The binder covers a largely strand-built surface of a beta/gamma crystallin from Streptomycetaceae. There, a glycine-rich strand with exposed backbone lies near aromatic side chains and a charged patch dominated by arginines.

Target sequence: MRLRHAIGGALGALALIVTVPTSANAATGQFVFTYNRDGKTIEGRLHDPKARECIDLDEVAKPDSTPAHSPRNRTNSIATVYTDLECEGESFALKAHSGYGGEGLKFRSVVFNQ

Starting design, a 92-residue minibinder: GYENLLGEIEYKGNKLYISEMYDYDNNEAEIAVITDDGALLEAKYKDGKMYYKINGKEYEVPAKSIEEFIEKAKELIKIVIEDWKKLVEANQ

Modelled complex:
């Protein structure tokens, strides 16, 4: 097959899209965190989050909200959490399948790297 | 704090991970047994009870402490790992 020689570029592009591992641009699994809203303790989750880009946690994005805590990284990737939005501030890297319990680790954004 | 007490288990090229989170400030805890195909066990401790899920079915049992939760979770972990190994064998 001469992928570079035919309008099989559309076929080749479709084949490349189909054959690219779905996890190449995403972590596989769930990232779980705890936050407080209106006096209630609530569990948040990211499902198969995008990798290699900063994710701001909408649940704790406003400055007057309390930050998230108790991350459970149930993904196949390293999850680095940051105190501030846009993956700024102090950071902590959680190995794949690890967790940090308690309010000693507070964060508002996260990035996933393999 | 930051926990990873049991790490990973490998069996015939397949991997299984034990994910742990202990929140002693709020007296809560979680343990999960995870494979690439999903969770085999999800267990939580809160308010004197252990809640766990295996094969989509949910259970509740008493537990007096995080320490008792861990001991009970260890027994479940043994069971799900042995079942997992049988599945790995069947798919060789």
């Amino acid at each position: 097959m001469r992928l570079r020689h035919a309008i099989g570029g559309a076929l080749g592009a479709l084949a490349l899209i189909v054959t690219v591992p779905t996890s190449a641009n995403a972590a596989t699994g769930q990232f779980v965190f705890t936050y407080n809203r209106d006096g209630k303790t609530i569990e948040g989750r990211l499902h198969d989050p995008k990798a290699r880009e900063c994710i701001d946690l909408d649940e704790v994005a406003k400055p007057d909200s309390t930050p998230a805590h108790s991350p459970r990284n149930r993904t196949n990737s390293i999850a680095t959490v940051y105190t501030d939005l846009e993956c700024e501030g102090e950071s902590f890297a959680l190995k794949a399948h690890s967790g940090y319990g308690g309010e000693g680790l507070k964060f508002r954004s996260v990035v996933f790297n393999q | 704090g930051y926990e990873n007490l049991l790490g990973e288990i490998e069996y015939k090229g397949n991997k299984l991970y034990i994910s742990e989170m202990y929140d002693y400030d709020n007296n809560e805890a979680e343990i999960a047994v995870i494979t690439d195909d999903g969770a085999l066990l999800e267990a939580k401790y809160k308010d004197g009870k252990m809640y766990y899920k295996i094969n989509g079915k949910e259970y509740e049992v008493p537990a007096k402490s995080i320490e008792e939760f861990i001991e009970k979770a260890k027994e479940l972990i043994k069971i799900v790992i042995e079942d997992w190994k049988k599945l790995v064998e069947a798919n060789q």

All structures and outcomes here are computed, and none is measured experimentally.

At the start, the binder's first strand pairs with target Gly99 and Gly101, while binder Tyr2 lies against target Phe92, Leu94 and Tyr100. Each variant carries substitutions in the binder and is compared with the working design, the best so far.

## Variant 1

Changing glutamate 3 to aspartate and glutamate 30 to lysine decreases predicted affinity. Binder Glu30 forms salt bridges with target Arg72 and Arg74, which a lysine would be expected to repel. The variant has no reliable pose, however, and neither substitution is tested alone.

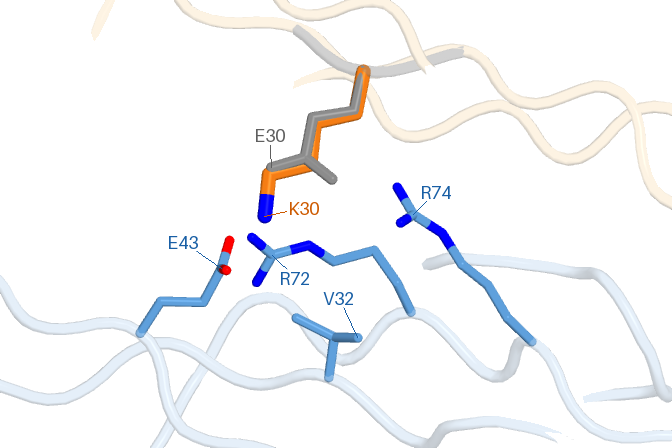
Glutamate 30 to lysine, overlaid near target Glu43, Arg72 and Arg74, with the old side chain gray, the new orange and target residues blue. Here and below, any dashes link polar atoms that lie close in one sampled model; the text follows the consensus of the predictions, so the two can differ.

## Variant 2

Glutamate 3 to aspartate, now with aspartate 23 to glutamate, is disfavored by the calculation. The original residues bond to the backbone of target Gly99 and touch target Gly101 and Gly102, respectively. Both charges are preserved, so length may matter, but no trustworthy pose shows how.

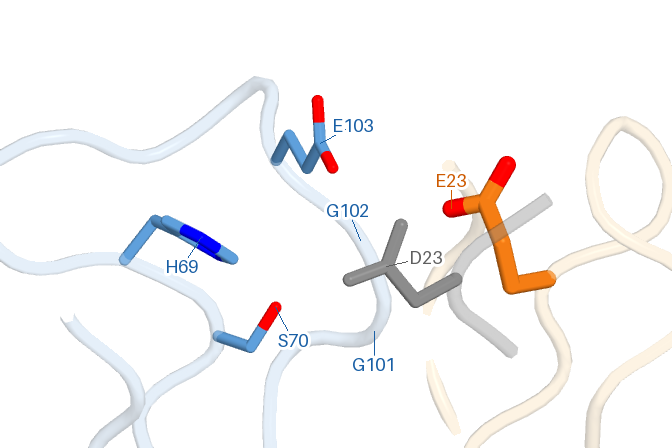
Aspartate 23 to glutamate, near target Gly101, Gly102 and Glu103.

## Variant 3

With glutamate 3 to glutamine and glutamate 30 to glutamine, the variant comes out behind in the prediction. Its placement is uncertain. Glutamine keeps roughly the shape of binder Glu30 but cannot form its salt bridges, a plausible cost. The starting design stays.

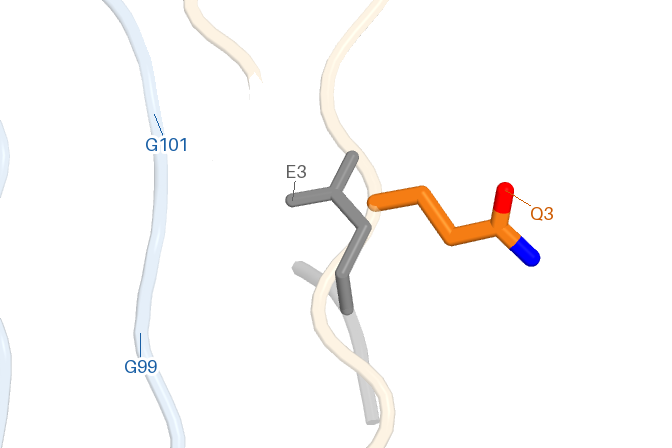
Glutamate 3 to glutamine, overlaid near target Gly99 and Gly101.

## Variant 4

Alanine 32 to aspartate and isoleucine 34 to tyrosine increase predicted affinity greatly. Where alanine hardly reached target Arg74, aspartate forms a salt bridge. The tyrosine keeps isoleucine's contact with that arginine and adds packing and a hydrogen bond to target His97.

The binder shifts, letting its Glu3 pair with target Arg74 while its Tyr2 loses some packing. Both substitutions look useful, and both enter the working design.

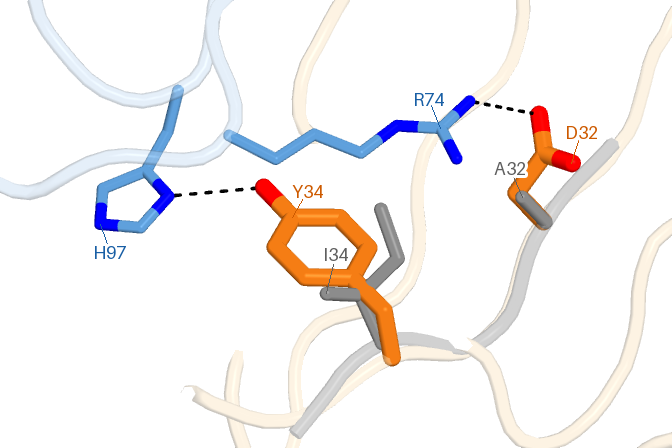
Isoleucine 34 to tyrosine and alanine 32 to aspartate, with target Arg74 and His97.

## Variant 5

Methionine 21 to asparagine with aspartate 83 to glutamate leaves predicted affinity essentially unchanged. The shorter asparagine gives up packing against target Arg72 and Gly101, suggesting that this packing is dispensable. Binder position 83, on a helix, makes no lasting contact either way. Neither substitution is kept.

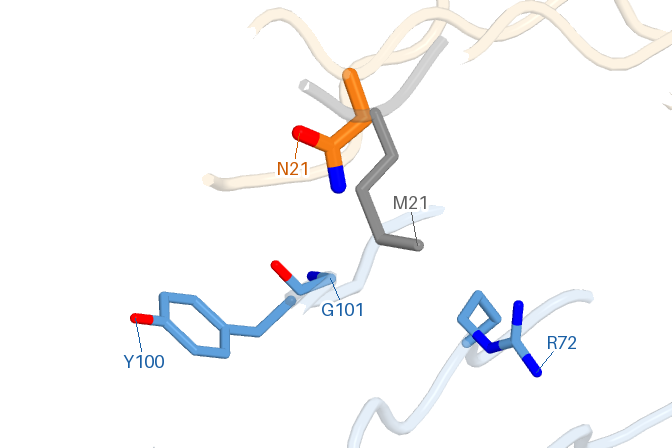
Methionine 21 to asparagine, near target Arg72, Tyr100 and Gly101.

## Variant 6

The calculation favors glutamate 3 to tyrosine with tyrosine 17 to serine. In a shifted pose, binder Tyr3 keeps the backbone bond to target Gly99 and trades the salt bridge to Arg74 for a hydrogen bond to Arg72 and packing along Gly99 to Gly101. Glycines leave a flat surface that suits a ring.

Binder Ser17 mostly loses touch with target His97, so the new tyrosine is the likelier source of the gain. Both are carried forward.

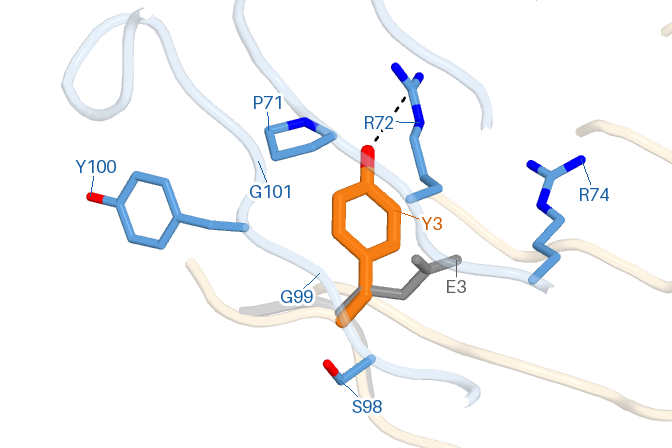
Glutamate 3 to tyrosine, beside target Arg72, Arg74 and Gly99 to Gly101.

## Variant 7

Predicted affinity decreases sharply with tyrosine 3 to arginine and aspartate 32 to leucine. No dependable pose emerges. Presumably it hurts to replace a ring with positive charge near target Arg72, to remove an acidic partner of target Arg74, or both.

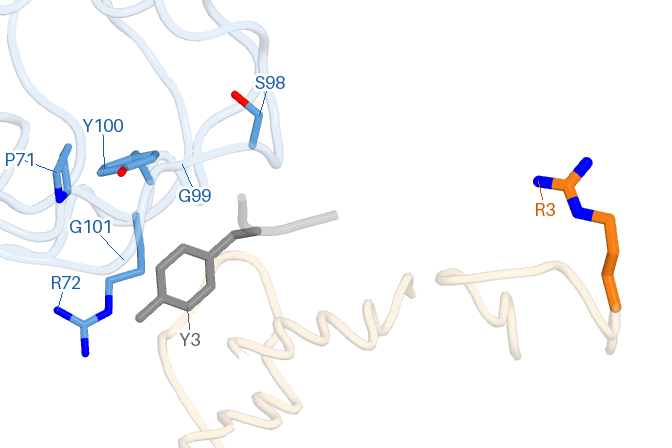
Tyrosine 3 to arginine, overlaid near target Arg72 and Gly99 to Gly101.

## Variant 8

Asparagine 4 to proline, serine 17 to tyrosine, glutamate 20 to leucine and aspartate 36 to lysine together come out ahead in the prediction. The restored Tyr17 lies against target His97 again. The proline only grazes the target but may stiffen its loop. The lysine touches target Thr28 as aspartate did, and the leucine makes no persistent contact.

Binder Tyr2 regains target Phe92 and Leu94, although binder Tyr3 lets go of target Arg72. Credit cannot be divided, and all four join the working design.

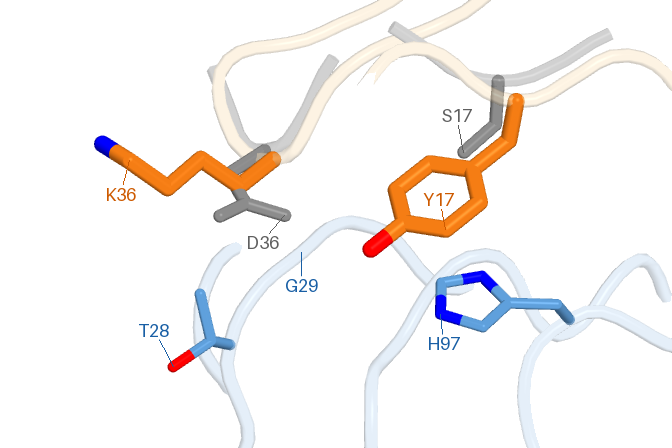
Aspartate 36 to lysine and serine 17 to tyrosine, with target Thr28, Gly29 and His97.

## Variant 9

Glutamate 30 to tyrosine with glutamate 42 to alanine is strongly disfavored by the calculation. The glutamates between them bridge to target Arg45, Arg72 and Arg74, whereas neither replacement holds a contact. Binder Lys44 also loses its salt bridge to target Glu43. The dismantled charge network probably explains the drop.

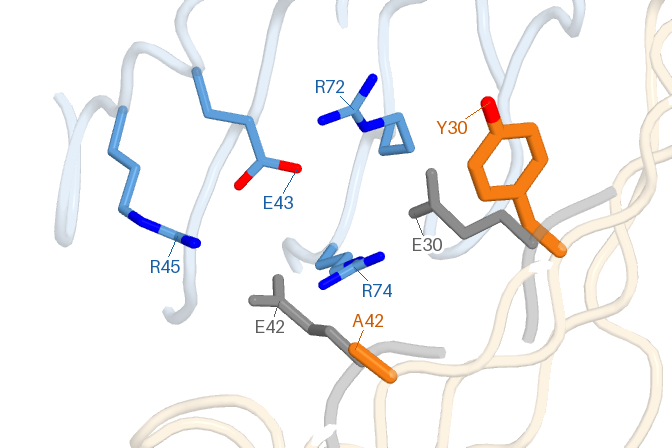
Glutamate 42 to alanine and glutamate 30 to tyrosine, near target Glu43, Arg45, Arg72 and Arg74.

## Variant 10

Leucine 5 to isoleucine, aspartate 32 to serine, aspartate 37 to leucine and glutamate 42 to leucine put the variant far behind in the prediction. The isoleucine preserves packing and a backbone bond with target His97, and binder position 37 had little contact to lose.

The likelier cost is charge. As the pose shifts, binder Ser32 offers target Arg74 only a hydrogen bond, and binder Leu42 cannot bridge to target Arg45 or Arg74.

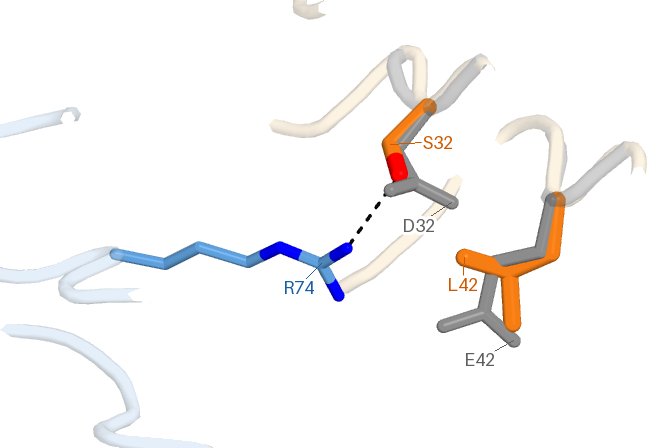
Glutamate 42 to leucine and aspartate 32 to serine, beside target Arg74.

## Variant 11

Proline 4 to glutamate and tyrosine 22 to phenylalanine bring a large decrease in predicted affinity, with no credible pose. The proline only brushed target His97 and Ser98, and the tyrosine had no stable contact, so the contacts do not explain this result.

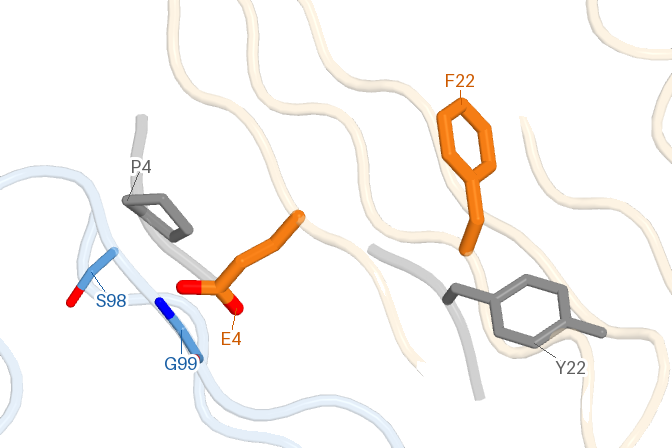
Proline 4 to glutamate and tyrosine 22 to phenylalanine, overlaid near target Ser98 and Gly99.

## Variant 12

The calculation heavily disfavors glycine 1 to asparagine, tyrosine 2 to phenylalanine, tyrosine 3 to histidine and lysine 36 to tyrosine. Yet the backbone bonds survive, the phenylalanine packs as tyrosine did, and binder Tyr36 gains a hydrogen bond to target Asp48. The histidine loses packing on target Gly99 and Tyr100, but this alone is a weak explanation for so large a drop.

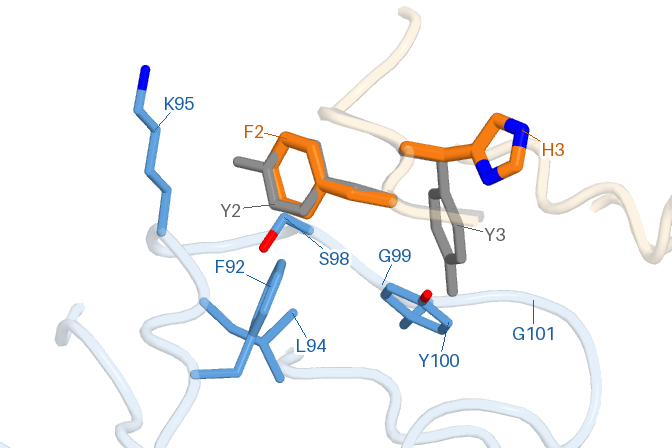
Tyrosine 2 to phenylalanine and tyrosine 3 to histidine, near target Phe92, Leu94, Gly99 and Tyr100.

## Variant 13

Glutamate 30 to tyrosine returns with aspartate 37 to asparagine, and predicted affinity decreases steeply. Binder position 37 is marginal before and after. As in variant 9, the bridges to target Arg72 and Arg74 vanish, along with the one from binder Lys44 to target Glu43. Binder Glu42 is retained this time, which strengthens the case that Glu30 matters.

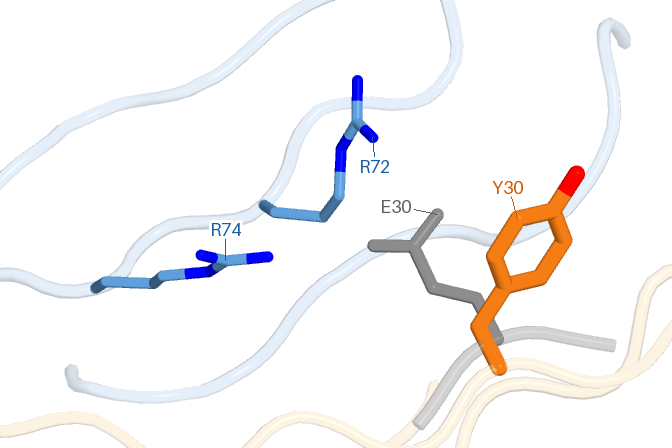
Glutamate 30 to tyrosine, near target Arg72 and Arg74.

## Variant 14

Combining tyrosine 2 to phenylalanine, tyrosine 3 to isoleucine, proline 4 to aspartate and glutamate 42 to methionine comes out far behind in the prediction. The binder docks differently, with its Phe2 on target His47 and its Asp4 paired with target Arg45. These contacts apparently cannot replace the lost backbone bond at binder position 3 and the salt bridges of binder Glu42.

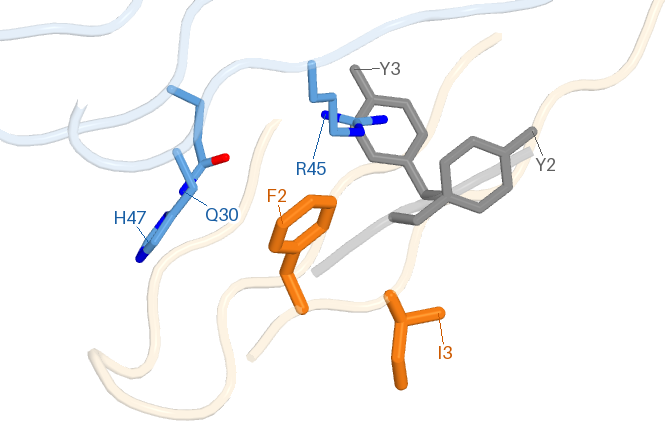
Tyrosine 2 to phenylalanine and tyrosine 3 to isoleucine, with target Gln30, Arg45 and His47.

## Variant 15

Tyrosine 3 to tryptophan and aspartate 23 to glutamine make little difference to predicted affinity. The tryptophan keeps the backbone bond to target Gly99 but loses tyrosine's packing. New hydrogen bonds may compensate, from binder Gln23 to target Gly102 and from binder Tyr2 to target Lys95 and Ser98. The working design stands.

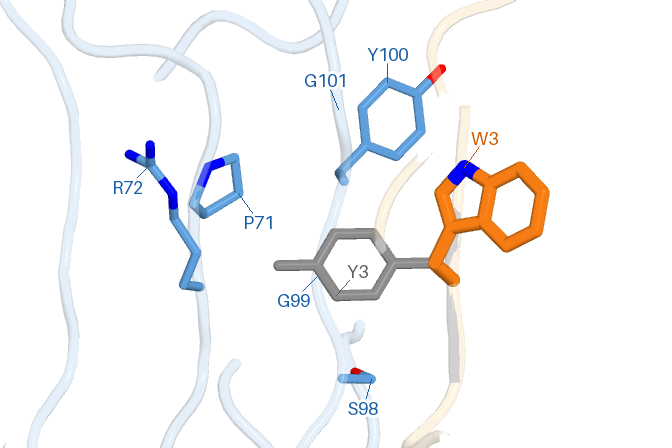
Tyrosine 3 to tryptophan, beside target Arg72 and Gly99 to Gly101.

## Variant 16

Glycine 1 to asparagine, tyrosine 3 to phenylalanine, aspartate 32 to glutamine and tyrosine 34 to glutamine are strongly disfavored by the calculation. The pose is unresolved. The substitutions alter the pairing strand and remove both the charge and the ring at target Arg74, so several causes are possible.

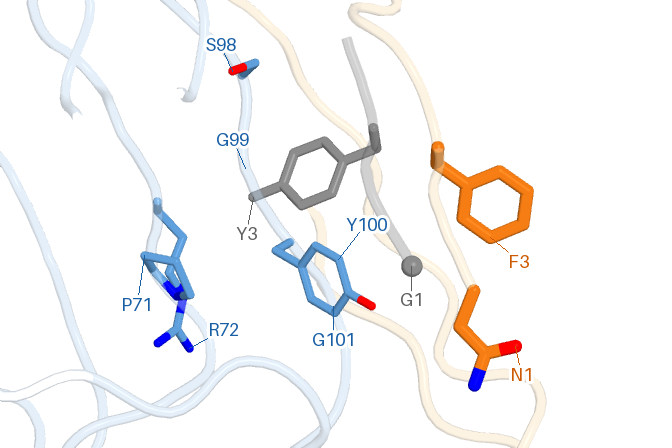
Tyrosine 3 to phenylalanine and glycine 1 to asparagine, overlaid near target Gly99 to Gly101.

## The final design and what the target wants

Variant 8 is the best overall, with a confidently modelled interface and far higher predicted affinity than the start. It differs from the start at binder Tyr3, Pro4, Leu20, Asp32, Tyr34 and Lys36.

Final design: GYYPLLGEIEYKGNKLYISLMYDYDNNEAEIDVYTKDGALLEAKYKDGKMYYKINGKEYEVPAKSIEEFIEKAKELIKIVIEDWKKLVEANQ

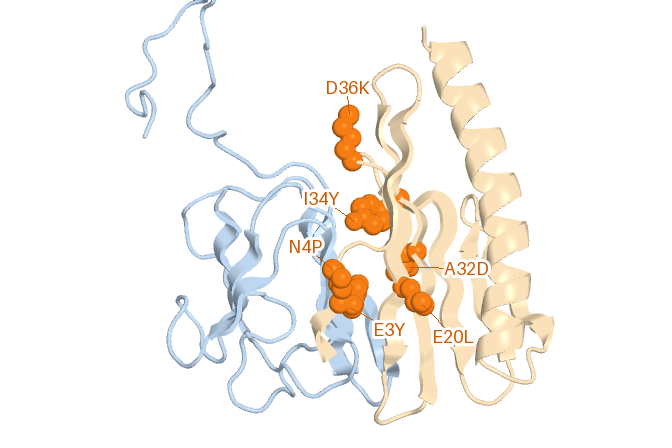
The final complex, with the target pale blue, the binder pale orange and side chains that differ from the start as orange spheres.

The predictions favor backbone pairing of binder positions 1, 3 and 5 with target Gly101, Gly99 and His97. Binder Tyr2 covers the patch around target Phe92 and Leu94, and position 3 does best with tyrosine, though tryptophan appears tolerated. Binder Tyr17 and Tyr34 supply rings and a hydrogen bond around target His97.

They also favor acidic side chains at binder positions 30, 32 and 42, facing target Arg45, Arg72 and Arg74, with binder Lys44 opposite target Glu43. Binder positions 21 and 23 seem more forgiving.

The main thing to avoid is neutralizing or reversing those acids, since every variant that does so is disfavored. Replacing binder Gly1, Tyr2 or Pro4 also looks risky, although, like all these preferences, that is inferred from substitutions made in combination.